The target is a bacterial protein-tyrosine-phosphatase, an enzyme that removes phosphate from phosphorylated tyrosine.

Target sequence: MKVLFVCLGNICRSPTAEGIFRRALEQAGMANDVAIDSCGVGNWHIGKAPDARAQQAAQRRGIDLSGLRARQLSEQDFAEFDYVLGMDEDNLRAMRDLKPANSQAHVGLLLDFAGTPGGEVPDPYFGGDEGFENVLDMIEAASEGLIRHLQREL

The starting design is a helical minibinder of 89 residues: QRNSPEDQLVLRLLKGIGYLFGIDPEDVQKIWDESKDNDEAAARLVERVKKETKNQGNPRLRRRILRKVAKATNNKAIIKAIAEILKFL

The predicted pose of the binder on its target:
């Protein structure tokens, strides 16, 4: 089972999702059953570490993002990953446009697993510092639902 | 004063625009600190963006996001900067 988190730049939302979900998998005893990664639709930050504010917010919850590096979403990801989960409708549109017709990957929004279908994780880059804490709250809620979903699938 | 909530919103939006072009927030902060007002900061960021966008990548995505930002604000310096970037792209 392989899960890919996608946002715009892979420096704020998707690395945060990767870090939070890794901890959720460990706590559920599923870390050896589910592999995870993150990437971005845009190519503007490839090779960069996560945004310092995202790292600070995650660190306050005991999650170390400092080793993650941005990469771009590719067609091969839809062959490799079973779940490709975006943060907002712009991500989802880009993912659907890139997905090969023969891919069986589940493409959807992360917050569909939080009990808020169609919900979006806003890009905190355009907001104030509280936006980074809000992103963590949303991703934690979705991670709980995604864990329950994957437990039924494994 | 350039510490008002409105000034800080302009700074955040300028950093957001720079983000779409791979410009580090520290570089945007430097432009902000060296500029006398929000109009100058925005104009200088536009010139920096023109240097960064000579590589061909994801222009439709950039345009879509820039248009959303422009529609979500009434700040004239930001709206003007986005219009100039869209004309350049």
């Amino acid at each position: 089972m392989k899960v890919l988190f996608v946002c715009l730049g892979n420096i704020c939302r998707s690395p945060t999702a990767e870090g939070i979900f890794r901890r959720a998998l460990e706590q559920a005893g599923m870390a050896n059953d589910v592999a995870i990664d993150s990437c971005g639709v845009g190519n503007w930050h490839i090779g960069k570490a996560p945004d310092a504010r995202a790292q600070q917010a995650a660190q306050r919850r005991g999650i170390d993002l400092s080793g993650l590096r941005a990469r771009q979403l590719s067609e091969q990801d839809f062959a490799e990953f079973d779940y490709v989960l975006g943060m907002d409708e712009d991500n989802l549109r880009a993912m659907r446009d890139l997905k090969p017709a023969n891919s069986q990957a589940h493409v959807g929004l992360l917050l569909d697993f939080a009990g808020t279908p169609g919900g979006e994780v806003p890009d905190p880059y355009f907001g104030g510092d509280e936006g980074f804490e809000n992103v963590l709250d949303m991703i934690e809620a979705a991670s709980e639902g995604l864990i329950r979903h994957l437990q039924r699938e494994l | 004063q350039r510490n008002s909530p409105e000034d800080q919103l302009v700074l955040r939006l300028l950093k957001g625009i720079g983000y779409l072009f791979g410009i580090d927030p520290e570089d945007v902060q430097k432009i902000w600190d060296e500029s006398k007002d929000n109009d100058e900061a925005a104009a200088r960021l536009v010139e920096r963006v023109k240097k960064e966008t000579k590589n061909q990548g994801n222009p439709r995505l950039r345009r879509r996001i820039l248009r959303k930002v422009a529609k979500a604000t009434n700040n004239k310096a930001i709206i003007k900067a986005i219009a100039e970037i869209l004309k350049f792209l």

The site on the target consists mostly of loops. Leu8, Ile11, Val41, Trp44, Tyr125 and Phe126 offer nonpolar surface, Asn43, His45 and Gln72 can form hydrogen bonds, and Lys48, Asp88, Asp90, Arg93 and Asp123 supply charge. All structures and changes in binding described here are computed predictions, not measurements.

## Trial 1: G57D/K87G

G57D/K87G is predicted to diminish binding greatly relative to the starting design. Binder Gly57 lies in a loop that grazes target Asn43 and Trp44, while Lys87, in the binder's fifth helix, makes no lasting contact. The variant cannot be placed reliably on the target, so neither mutation can be singled out.

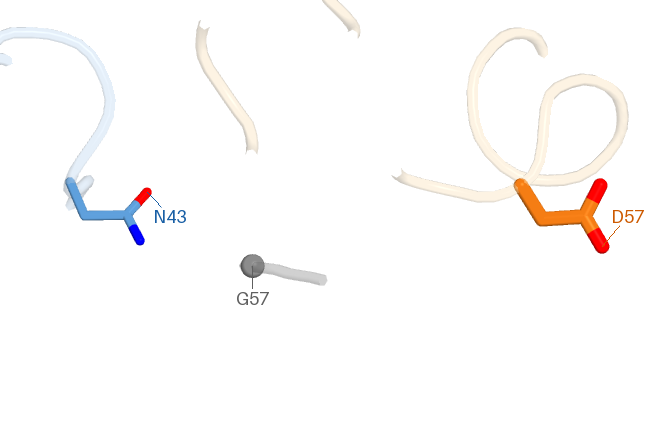
G57D is overlaid on the earlier pose near target Asn43, with the old side chain gray, the new one orange and the target blue. Each close-up shows one of several predicted models, with close polar atoms joined by dashes; only those that persist from model to model count as bonds in the text.

## Trial 2: G16Y/G57Y

With G16Y/G57Y, affinity is expected to be sharply reduced. Gly16, in the binder's first helix, sits just against target Tyr125 and Phe126. Replacing two glycines with bulky rings may crowd the interface, but there is no dependable binding arrangement to confirm this.

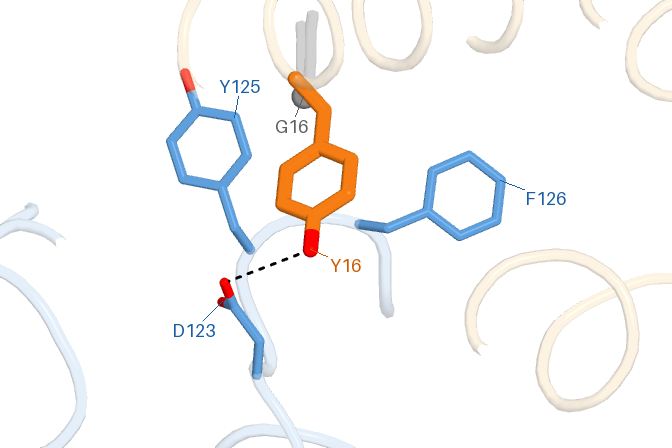
G16Y is shown with target Asp123, Tyr125 and Phe126.

## Trial 3: L61I/R62L

L61I/R62L, in the binder's fourth helix, is predicted to diminish binding. Binder Leu61 rests against target Leu8 and Val41, whereas isoleucine meets target Ala94 instead, perhaps because it branches closer to the backbone. Binder residue 62 still touches target Trp44. A new hydrogen bond and salt bridge elsewhere do not compensate.

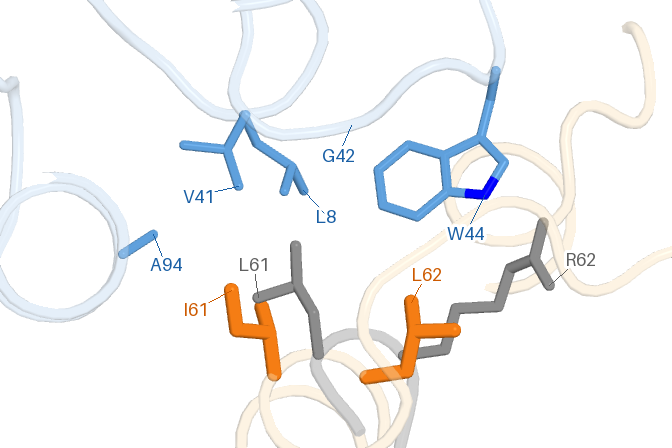
L61I/R62L appears among target Leu8, Val41, Gly42, Trp44 and Ala94.

## Trial 4: L20N/F21Y

The first-helix pair L20N/F21Y is expected to reduce affinity severely. Binder Leu20 leans on target Trp44, and binder Phe21 brushes the same residue. Both mutations add polarity beside an aromatic surface, a plausible cost, although the variant's own contacts cannot be assigned.

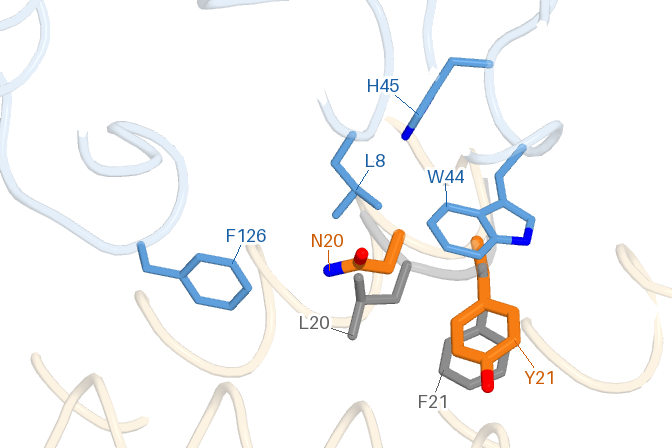
L20N/F21Y is overlaid on the earlier pose beside target Leu8, Trp44, His45 and Phe126.

## Trial 5: N58H/L86I

N58H/L86I is predicted to boost binding and becomes the best design so far. Binder Asn58 only skims the target, but histidine at this loop position hydrogen-bonds to the backbone of target Val41 and nestles against Val41 and Trp44. A ring that can both pack and hydrogen-bond seems suited here. Binder residue 86 stays off the interface, though its contribution is not isolated.

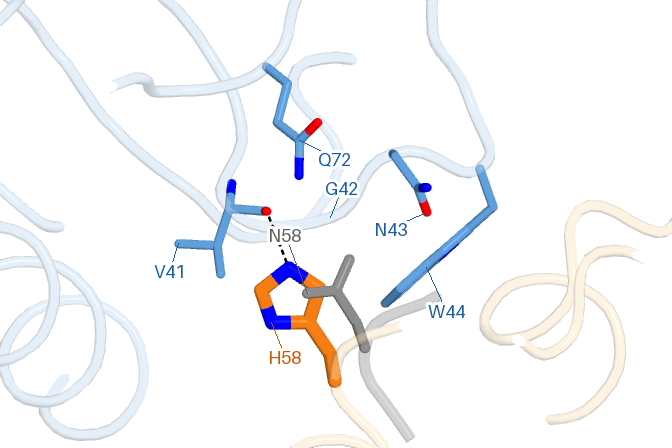
N58H is shown with target Val41, Gly42, Asn43, Trp44 and Gln72.

## Trial 6: R12V/V69I

Adding R12V/V69I is expected to reduce affinity substantially. In the binder's first helix, Arg12 touches target Gly127, while valine meets target Phe126. Binder residue 69, in the fourth helix, contacts Phe126 before and after. These contacts do not explain so large a loss.

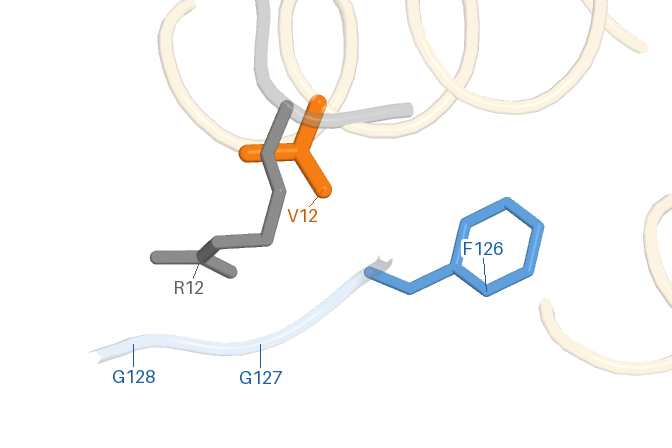
R12V appears beside target Phe126, Gly127 and Gly128.

## Trial 7: K15I/G57D/I65K

K15I/G57D/I65K is expected to enhance affinity, and all three mutations are carried forward. In the binder's first helix, Ile15 lays nonpolar surface against target Tyr125, which lysine scarcely reaches. Binder Asp57 hydrogen-bonds to target Gln72 and the Asn43 backbone, where glycine has no stable contact. In the fourth helix, binder residue 65 trades packing against target Leu8 and Phe126 for salt bridges to target Asp88 and Asp90.

Any of these could contribute. G57D also features in trial 1, so the outcome evidently depends on the surrounding sequence.

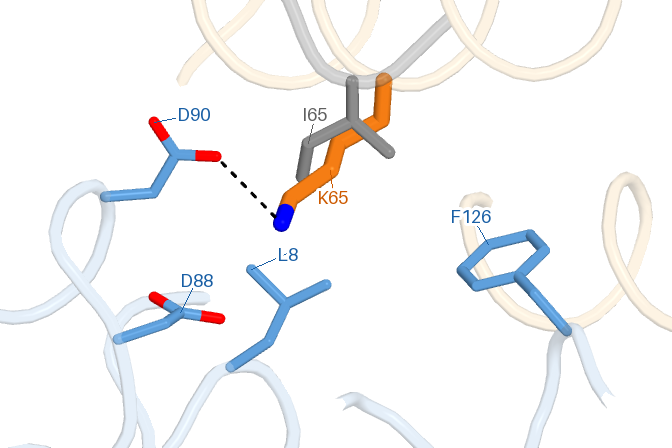
I65K is shown with target Leu8, Asp88, Asp90 and Phe126.

## Trial 8: F21M/V49A

A further boost in binding is predicted for F21M/V49A, now the best design so far. Binder Met21 grazes target Trp44 just as phenylalanine does, and residue 49, in the binder's third helix, remains off the interface. Two contacts with target Trp44 even disappear elsewhere, leaving the gain unexplained.

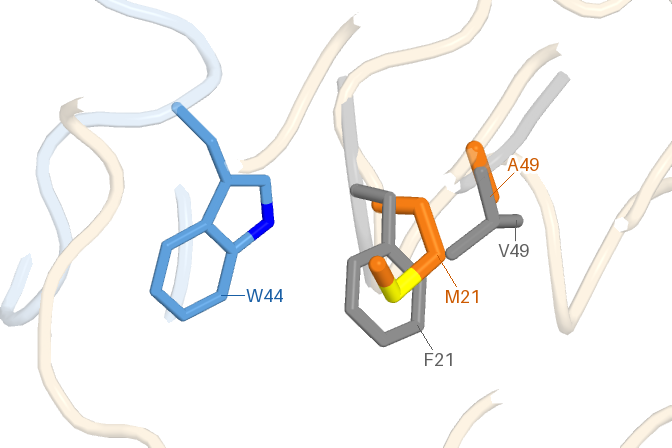
F21M/V49A is shown with target Trp44.

## Trial 9: D57P/R62K

D57P/R62K is predicted to diminish binding drastically. Binder Asp57 hydrogen-bonds to target Asn43 and Gln72, and binder Arg62 lies against target Trp44. Proline lacks both a carboxylate and a backbone NH, so it could break that network, but the variant yields no trustworthy complex to inspect.

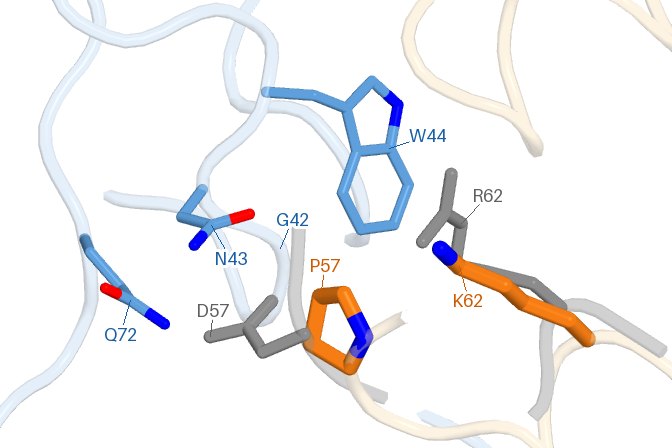
D57P/R62K appears with target Gly42, Asn43, Trp44 and Gln72.

## Trial 10: D57S/L61I

Greatly reduced affinity is expected from D57S/L61I. Binder Ser57 keeps hydrogen bonds to target Asn43 but loses the one to Gln72, possibly because serine is too short. Binder Ile61 only brushes target Asp90, where leucine sits firmly, and binder His58 loses its hydrogen bond to target Val41.

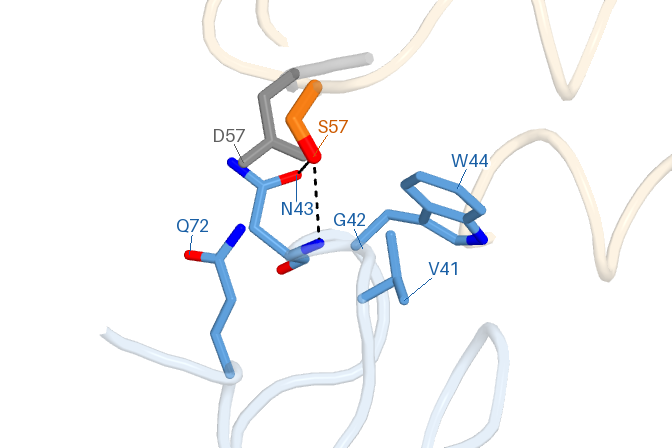
D57S is shown with target Val41, Gly42, Asn43, Trp44 and Gln72.

## Trial 11: R12K/L20E/D57E

R12K/L20E/D57E is predicted to diminish binding steeply. Binder Arg12 is now peripheral, but binder Leu20 rests on target Phe126, where a charge would probably be costly. Glutamate at binder position 57 keeps the charge yet may overshoot aspartate's partners. Without a reliable placement, both ideas remain tentative.

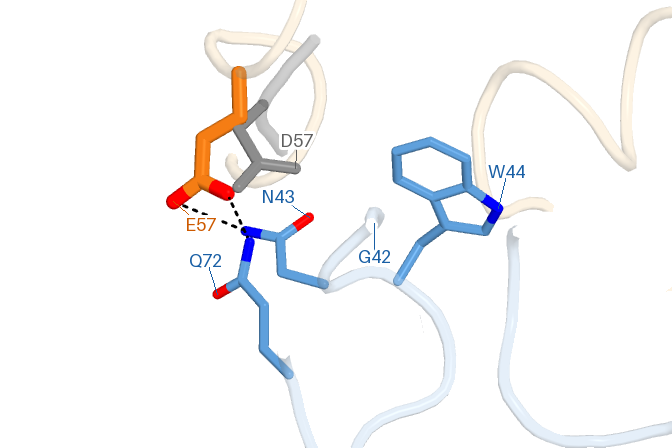
D57E appears beside target Gly42, Asn43, Trp44 and Gln72.

## Trial 12: Q56M/L61I/R62L

Q56M/L61I/R62L is expected to reduce affinity considerably. The mutated binder residues keep their partners: target Trp44 for 56 and 62, and target Asp90 for 61. The damage may lie in the first helix, where binder Ile15 loses target Tyr125, and binder Tyr19 loses target Leu8 and a backbone hydrogen bond to Trp44.

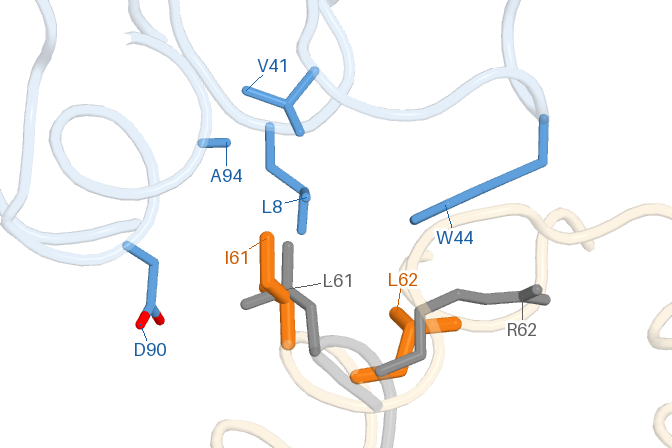
L61I/R62L is shown with target Leu8, Val41, Trp44, Asp90 and Ala94.

## Trial 13: R12T/G16V/Q56L

For R12T/G16V/Q56L, the prediction is diminished binding. Binder Thr12 loses touch with the target, binder Val16 settles against target Phe126, and binder Leu56 contacts target Asn43 as well as Trp44. Despite the added packing, binder Tyr19 loses its backbone hydrogen bond to target Trp44, perhaps reflecting a shifted helix.

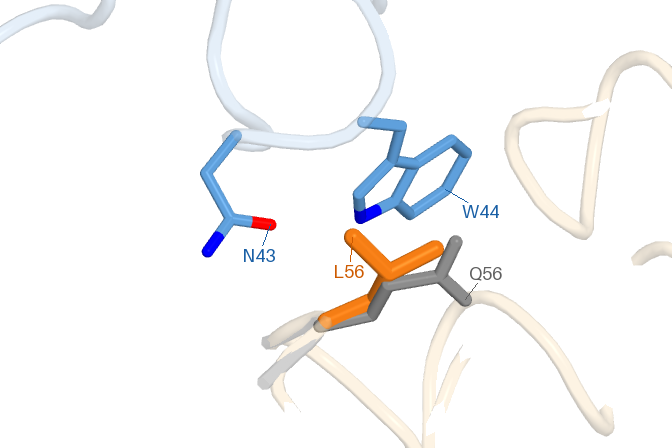
Q56L appears beside target Asn43 and Trp44.

## Trial 14: Q29E/D57G

Q29E/D57G is expected to reduce affinity sharply. Residue 29, in the binder's second helix, has no lasting contact either way. The likelier cause is binder Gly57, which gives up the hydrogen bonds to target Asn43 and Gln72. Binder Tyr19 and Gly22 also lose hydrogen bonds to target Asp123 and Lys48, respectively.

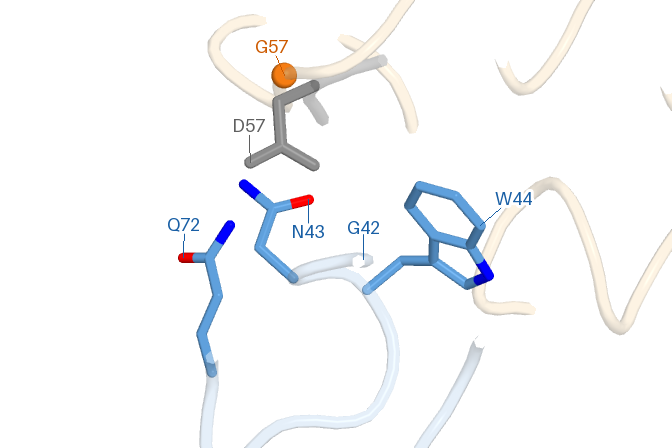
D57G is shown with target Gly42, Asn43, Trp44 and Gln72.

## Trial 15: D57S/L61I/R62L

D57S/L61I/R62L is predicted to diminish binding greatly. Binder residues 61 and 62 retain their partners, but Ser57 merely skims target Asn43 and Gln72. Binder Tyr19 also loses packing against target Leu8, Asp123 and Phe126, suggesting that both the loop and the first helix loosen.

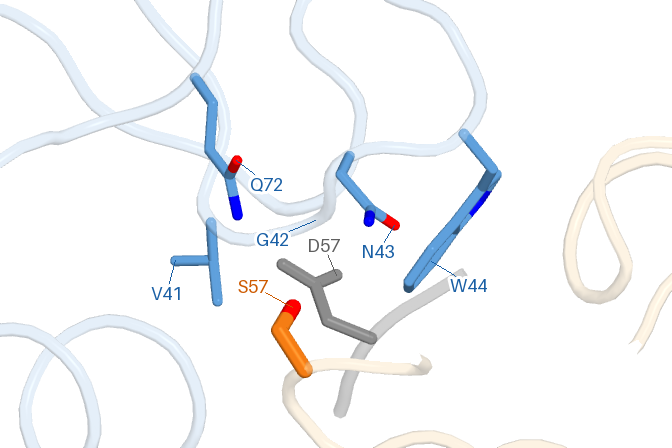
D57S appears among target Val41, Gly42, Asn43, Trp44 and Gln72.

## The final design

The overall best comes from trial 8. It carries K15I/F21M/V49A/G57D/N58H/I65K/L86I, which together are predicted to boost binding greatly over the start.

Final sequence: QRNSPEDQLVLRLLIGIGYLMGIDPEDVQKIWDESKDNDEAAARLVERAKKETKNQDHPRLRRRKLRKVAKATNNKAIIKAIAEIIKFL

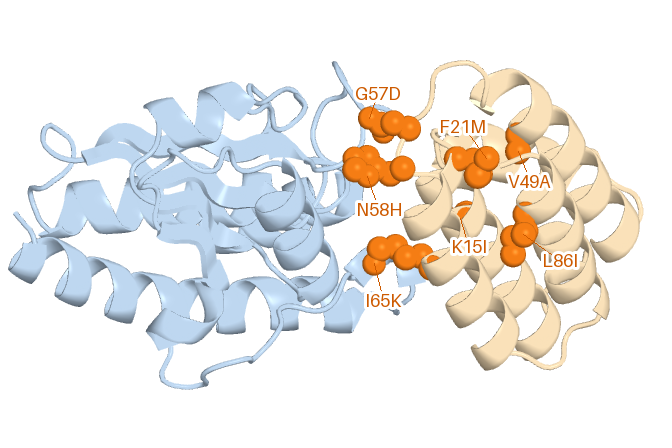
The final complex shows the target in pale blue and the binder in pale orange, with mutated side chains as orange spheres.

The predictions favor a first helix built around binder Tyr19, whose contacts span target Leu8, Ile11, His45, Asp123, Tyr125 and Phe126, although no trial tests its replacement. Nonpolar binder residues at 15, 20 and 69 cover target Tyr125 and Phe126. Complementary charges complete the fit, with binder Asp24 facing target Lys48, and binder Arg64 and Lys65 facing target Asp90.

In the binder's loop, they favor Asp57 and His58, which between them hydrogen-bond to target Val41, Asn43 and Gln72. Nearby, they favor keeping binder Leu61, along with Gln56 and Arg62 against target Trp44. They disfavor variants that replace the binder's Asp57 or Arg12, enlarge its Gly16, make position 20 polar or put isoleucine at 61, though each of these is tested only alongside other mutations.